Researcher: What surface of the target does this nanobody cover?

Modeller: A mostly helical face of a terpene synthase family protein from Streptomyces. The structures and all effects on binding are a prediction model's presumably reasonable guesses, not measurements.

Researcher: The target sequence is: MAHPVMERMRDLAADTIGFMNDIHSFEREKRRGDGHNLIAVLRRERGCSWREATDEAYRMTVGCLDEYLGLQERVPEMCDELGLGEAERERVRMGVEAIQHWINGNYEWALTTGRYAAAKEGAVATAELAGRGSVDDLLSV

The starting nanobody, numbered sequentially along its chain, is: QVQLQESGGGLVQPGGSLRLSCAASGTNGIIPRMGWYRQAPGKERELVASIGVFGSTIYAESVEGRFTISRDNVKNTLYLQMNSLKPEDTAMYYCRDVLRNSWGQGTQVTVSS

Predicted structure:
Amino acid sequence: MAHPVMERMRDLAADTIGFMNDIHSFEREKRRGDGHNLIAVLRRERGCSWREATDEAYRMTVGCLDEYLGLQERVPEMCDELGLGEAERERVRMGVEAIQHWINGNYEWALTTGRYAAAKEGAVATAELAGRGSVDDLLSV
Amino acid sequence: QVQLQESGGGLVQPGGSLRLSCAASGTNGIIPRMGWYRQAPGKERELVASIGVFGSTIYAESVEGRFTISRDNVKNTLYLQMNSLKPEDTAMYYCRDVLRNSWGQGTQVTVSS
């Protein structure tokens, strides 16, 4: 059964991983002139620098991940509201655990590889998960 | 290999206050969401409060209005200000990195006369 919260969680996980992949592959895709990379799209749409577009892509990724993690913490309440039996709750827990491992594996890999060093030739210092501000702050500037 | 160290627990009378801290180390990046959880004897561990890097919060209904979660992103430190403590708040309190599913060792909070 597809529950709206579970569908939203899957969408957020997919977006988080897709954004991380774009950040990771940016240097290679920039050299090829690929206009589909998130950073290239942001630069074009916002009329900003490559650095500013990279920072925005990073903030979007962390915001997406944070929303996912918030919904994940409300899964027990959702199961209660739906009146799910123990077997159904176990399937939900296993699904959430699989998504969590998928996100965490990609997140940890992005943090620990030397691929951020290759991106620094494009003046990108976004390998760190650094930054503070609300989503509204990021969008209102 | 994020490492989490809680502190600030102790014995307090009903109506009293405590402030818990959790220092995170072993990571060179931001922790997207951190939380406080608690476990009383014979009960399952439950969410108390969590907070994202951009400040969004979730509170358990039983603590809303009495507890305040906060974080310092520069120091990678999580806090829980606990006011108007009740005997029902007695538990071991744990800090968690939600994404990595990493836990600290816990700090005991005991509320009794």

How do they meet?

Modeller: The binder's Arg33 forms a salt bridge with target Asp66, and its Tyr37 and Ser50 hydrogen-bond to target Glu73. Binder Leu99 nestles among target Leu65, Leu69, Ile103, Asn104 and Tyr107.

Researcher: What do G52R and I58H do in CDR2?

Modeller: The predicted effect is strongly negative. Binder Gly52 grazes target Asp66, and Ile58 rests on target Gly70. Arginine may need too much room, but the variant has no reliable placement to show that. The start remains the working design, the base for each variant until one improves on it.

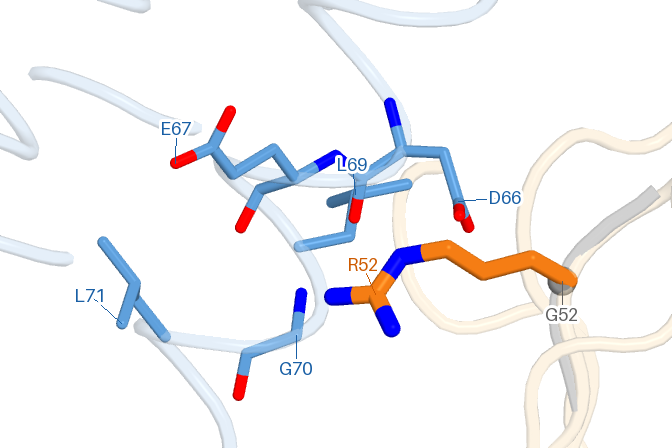
G52R overlaid on the earlier pose near target Asp66 and Gly70, with the old residue gray, the new orange and the target's blue. Here and below, any dashes link polar atoms that lie close in one sampled model; some don't hold up in repeat predictions, and the text doesn't count them.

Researcher: And R33K, G52N and L99E, one in each CDR?

Modeller: That variant scores far below the working design, and its position is uncertain. It alters the salt bridge partner of target Asp66, enlarges the nearby glycine, and brings a charge to target Leu65 and Leu69. Any of these could contribute.

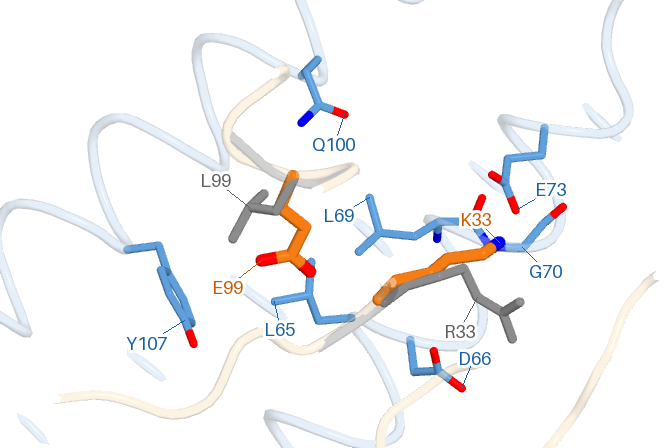
L99E and R33K overlaid on the earlier pose near target Leu65, Asp66 and Leu69.

Researcher: What about V53F in CDR2 with L99N in CDR3?

Modeller: A much weaker binder is expected, with no dependable pose. Binder Val53 only brushes target Val62 and Asp66, whereas Leu99 is well surrounded, so I suspect the polar asparagine more.

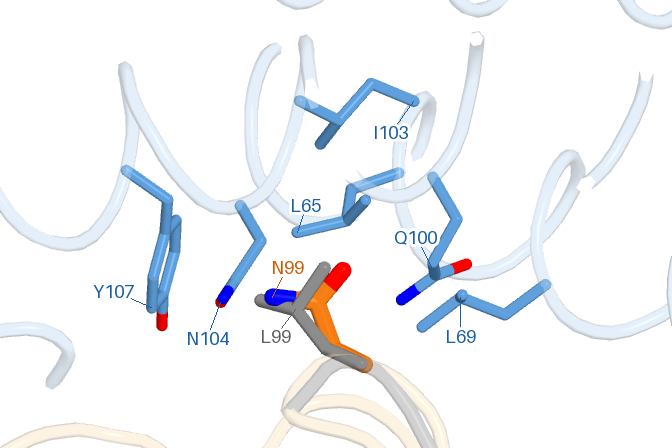
L99N overlaid on the earlier pose near target Leu65, Leu69 and Tyr107.

Researcher: Suppose G52R is paired with L99D?

Modeller: This is predicted to destabilize the complex greatly. The new contacts are unresolved, but burying aspartate against the target's leucines would be costly, and arginine may again crowd the glycine's site.

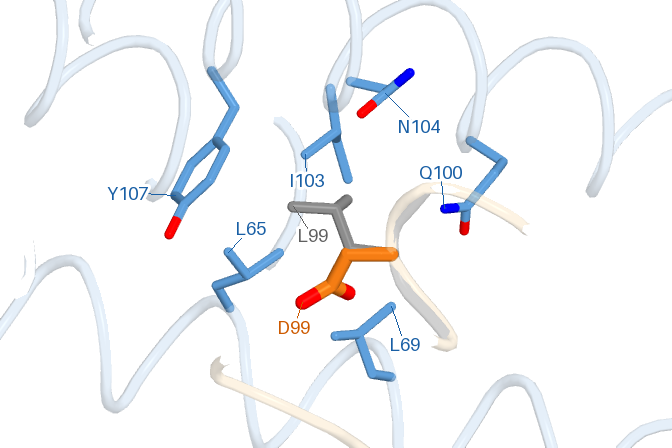
L99D overlaid on the earlier pose near target Leu65, Leu69 and Ile103.

Researcher: How do G52S, F54D and R100P fare?

Modeller: They score far below the working design, without a clear placement. The binder gives up Phe54's ring against target Val62 and Gly63, and Arg100's salt bridge to target Glu108. Proline may also distort CDR3.

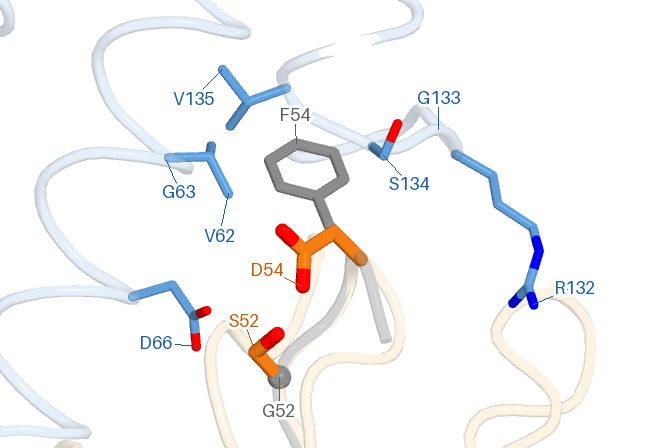
F54D and G52S overlaid on the earlier pose near target Val62, Gly63 and Asp66.

Researcher: And P32L in CDR1 with F54Y?

Modeller: The predicted effect is about neutral, so neither is kept. Binder Leu32 retains proline's contact with target Leu65 but not Tyr107, and the tyrosine retains target Val62 but not Gly63. The pose shifts, and binder Ile30 loses its backbone hydrogen bond to target Tyr107. Preserving nonpolar and aromatic character may explain the tolerance.

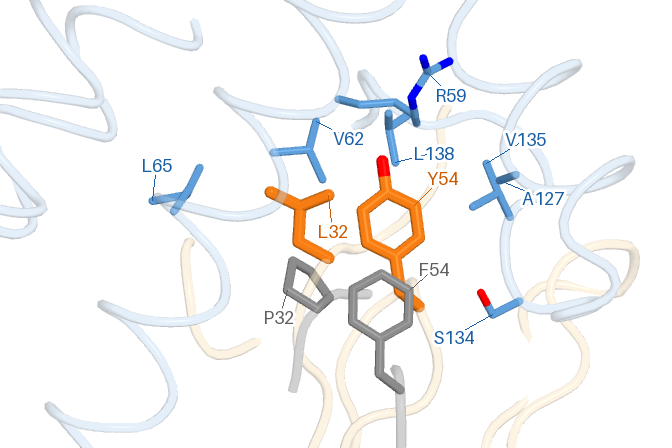
F54Y and P32L beside target Arg59, Val62 and Leu65.

Researcher: What happens with L99I and R100P?

Modeller: The variant is expected to bind much more weakly and cannot be placed reliably. Isoleucine is still hydrophobic, but its branching may fit the target's leucines poorly. Alternatively, proline may cause the damage by constraining the loop and removing the bridge to target Glu108.

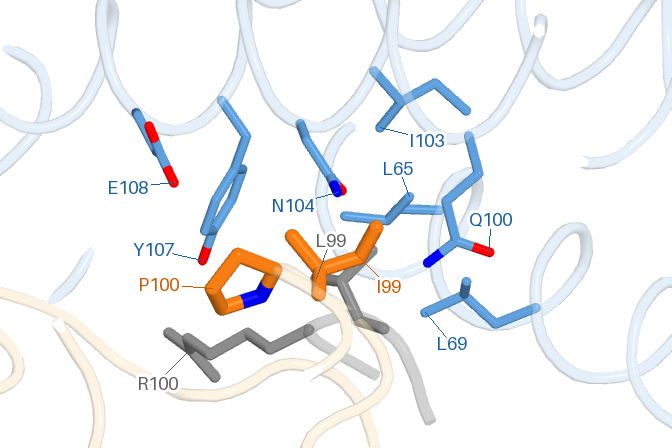
L99I and R100P beside target Leu69, Tyr107 and Glu108.

Researcher: What of G52Y with F54H?

Modeller: Their predicted effect is strongly negative, leaving the pose uncertain. Histidine offers target Val62 a smaller, more polar ring. Every replacement of binder Gly52 accompanies a large drop, suggesting tight space or a special backbone shape, though none comes alone.

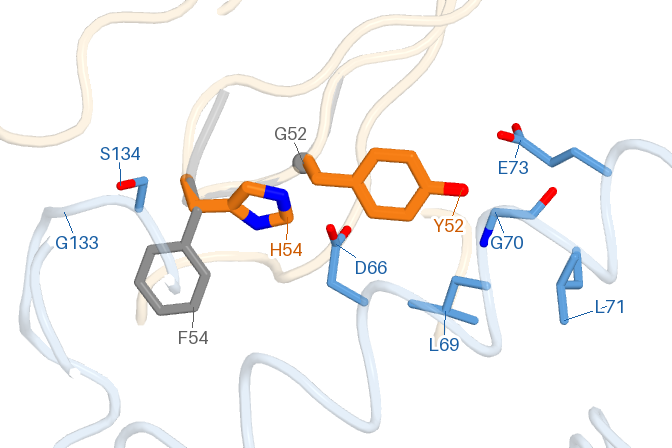
F54H and G52Y overlaid on the earlier pose near target Asp66, Leu69 and Gly70.

Researcher: And N28D with G29D in CDR1?

Modeller: This scores above the start and becomes the working design. Neither original residue touches the target steadily. In the shifted pose, binder Asp28 still doesn't, and Asp29 only skims target Tyr107 and Leu111. These contacts don't explain the gain.

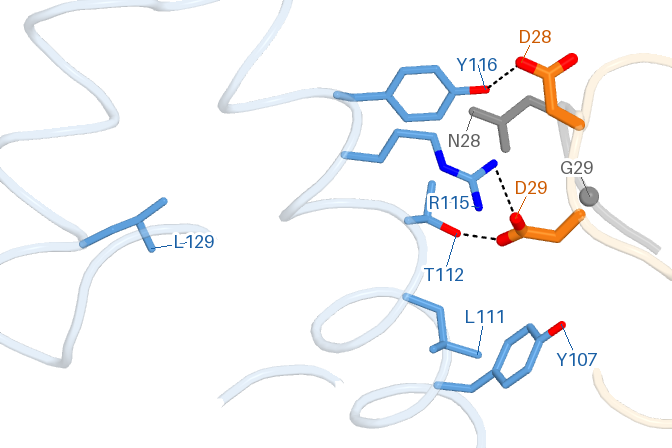
G29D and N28D with target Tyr107, Leu111 and Arg115.

Researcher: How about F54L and S56D in CDR2?

Modeller: They are predicted to destabilize the complex severely, and no trustworthy pose emerges. In the working design, Phe54 lies against target Arg59 and Val62, and binder Ser56 hydrogen-bonds to target Asp66. Leucine offers less surface, and the new aspartate would plausibly repel Asp66.

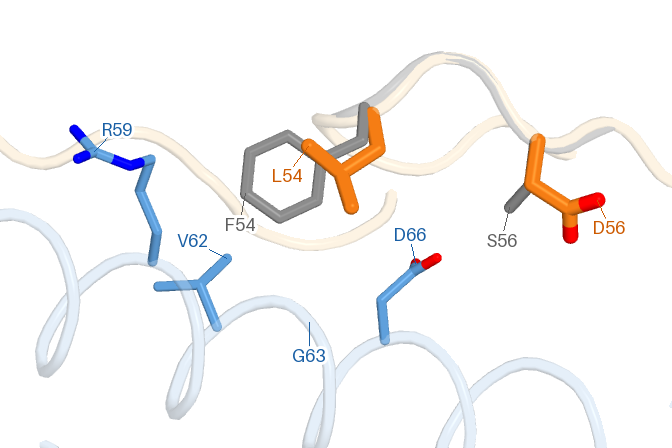
F54L and S56D overlaid on the earlier pose near target Arg59, Val62 and Asp66.

Researcher: What do I30W, P32F and L99F do?

Modeller: This variant is expected to be a much stronger binder and becomes the working design. Binder Ile30 offered a backbone hydrogen bond to target Tyr107; with the pose shifted, Trp30 spreads across target Val62, Tyr116, Ala119, Lys120 and Ala123. Binder Phe32 adds target Val62 and Tyr107 to proline's contact with Leu65. Binder Phe99 keeps target Leu65, Leu69 and Tyr107, but loses Ile103, Asn104 and the backbone bond to Gln100.

The binder's Asp28 also gains a backbone hydrogen bond to target Lys120, and its Asp29 a hydrogen bond to target Tyr107. The broad rings probably cover this nonpolar surface better, but no single change can take the credit.

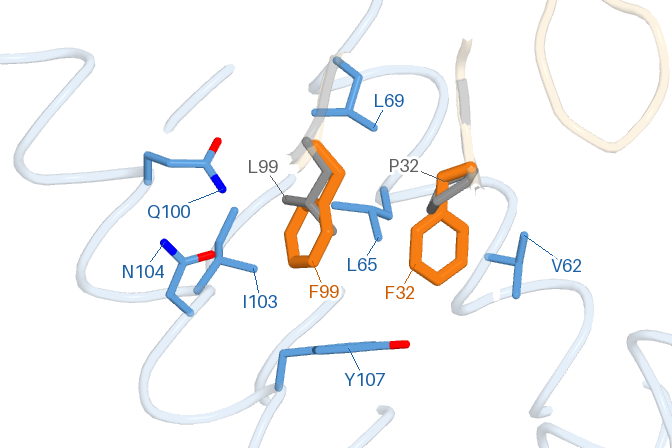
L99F and P32F near target Val62, Leu65 and Tyr107, with the old binder overlaid on the new pose.

Researcher: And W30F with F99M?

Modeller: The predicted effect is negative, so neither is kept. Binder Met99 touches the same residues as phenylalanine. The pose shifts, however, and Phe30 trades tryptophan's partners for target Leu111, Gly114, Arg115 and Ala118. Binder Phe32 gains target Ala110, Leu111 and Gly114, but both recently acquired hydrogen bonds disappear. The larger tryptophan may help hold CDR1 in position.

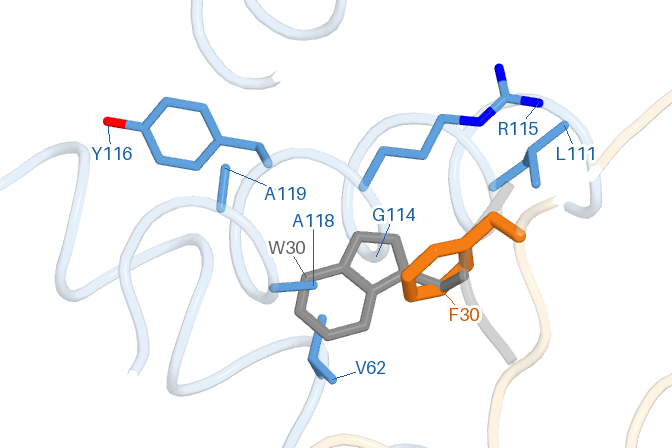
W30F among target Leu111, Arg115, Tyr116 and Ala119.

Researcher: What about R33T in CDR1 with R96T in CDR3?

Modeller: It scores far below the working design and sits differently. Binder Arg33 bridges to target Asp66 and lies along Leu69, Gly70 and Glu73, whereas Thr33 meets only target Tyr107. Binder Thr96 loses arginine's faint contact with target Gln72 and Glu73. Losing Arg33 seems the likelier cause.

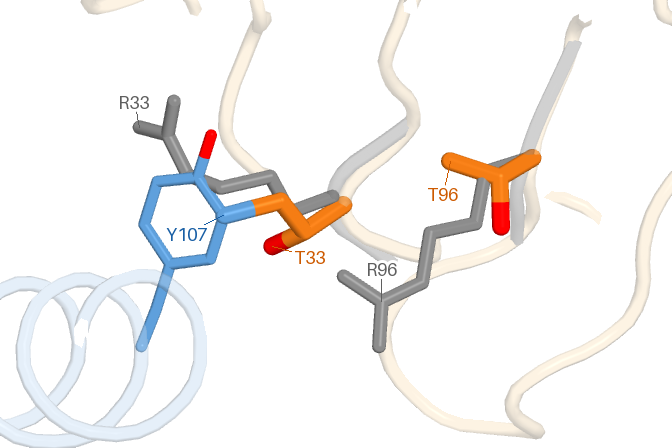
R33T and R96T with target Tyr107, the old binder overlaid on the new pose.

Researcher: And R33N with V98I?

Modeller: Much weaker binding is predicted, with no settled pose. Asparagine is short and neutral, so it cannot reproduce the salt bridge. Isoleucine also adds bulk where binder Val98 already meets target Leu69 and Glu73.

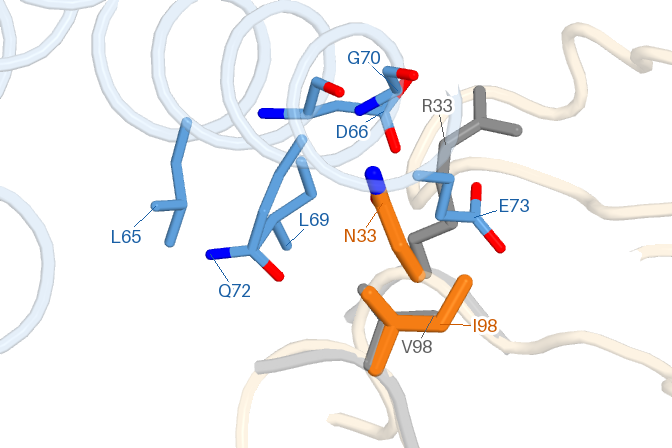
R33N and V98I overlaid on the earlier pose near target Asp66, Leu69 and Glu73.

Researcher: How do W30F, T57L and F99N turn out?

Modeller: The predicted effect is strongly negative, and the placement is unclear. Binder Thr57, in CDR2, has no steady target contact. Shrinking Trp30 while putting a polar amide against target Leu65 and Leu69 is the more plausible explanation.

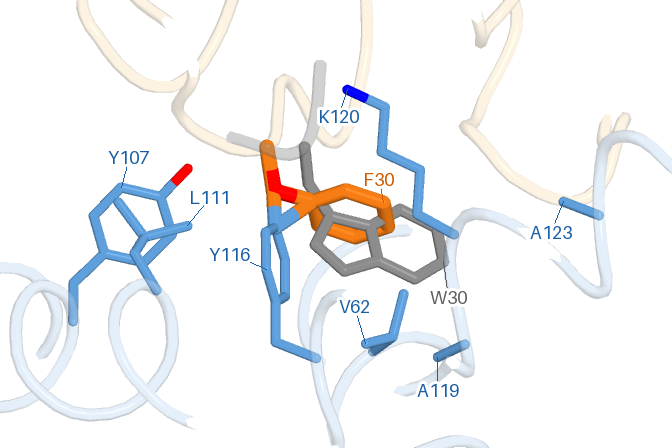
W30F with target Val62, Tyr116 and Lys120.

Researcher: What about F32W, S50R and S56G?

Modeller: Together they score far below the working design, with no reliable pose. Tryptophan may overfill Phe32's place among target Val62, Leu65 and Tyr107. Arginine complements target Glu73 in charge but may be too long to replace Ser50's hydrogen bond. Binder Ser56 only grazes target Asp66 in the working design, so its loss may matter less.

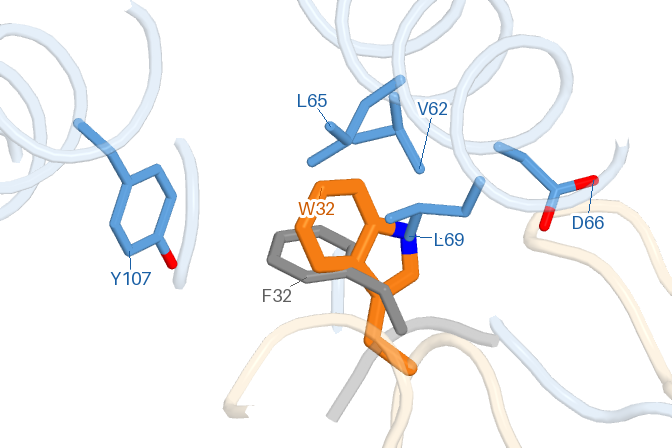
F32W overlaid on the earlier pose near target Val62, Leu65 and Tyr107.

Researcher: Which design is best overall?

Modeller: The one carrying N28D, G29D, I30W, P32F and L99F. Its interface is confidently modelled, and it is expected to be a much stronger binder than the start. Its sequence is: QVQLQESGGGLVQPGGSLRLSCAASGTDDWIFRMGWYRQAPGKERELVASIGVFGSTIYAESVEGRFTISRDNVKNTLYLQMNSLKPEDTAMYYCRDVFRNSWGQGTQVTVSS

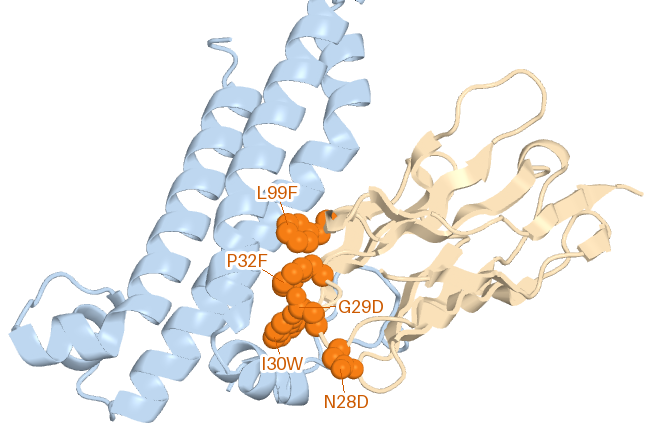
The final complex, with the target pale blue, the binder pale orange and the side chains that differ from the start as orange spheres.

Researcher: What does this target want from a binder?

Modeller: The predictions favor aromatic cover over the target's nonpolar surface around Val62, Leu65, Leu69, Tyr107 and Tyr116, supplied by binder Trp30, Phe32, Phe54 and Phe99. They favor partners for the target's acids too: Arg33 for target Asp66, and Tyr37 and Ser50 for target Glu73. Binder Asp28 and Asp29 add hydrogen bonds to target Lys120 and Tyr107.

Because the changes come in groups, individual rules remain inferences. The predictions argue against polar or charged side chains at binder position 99, replacing Arg33, enlarging Gly52, shrinking Trp30, proline at 100, and an acid facing target Asp66.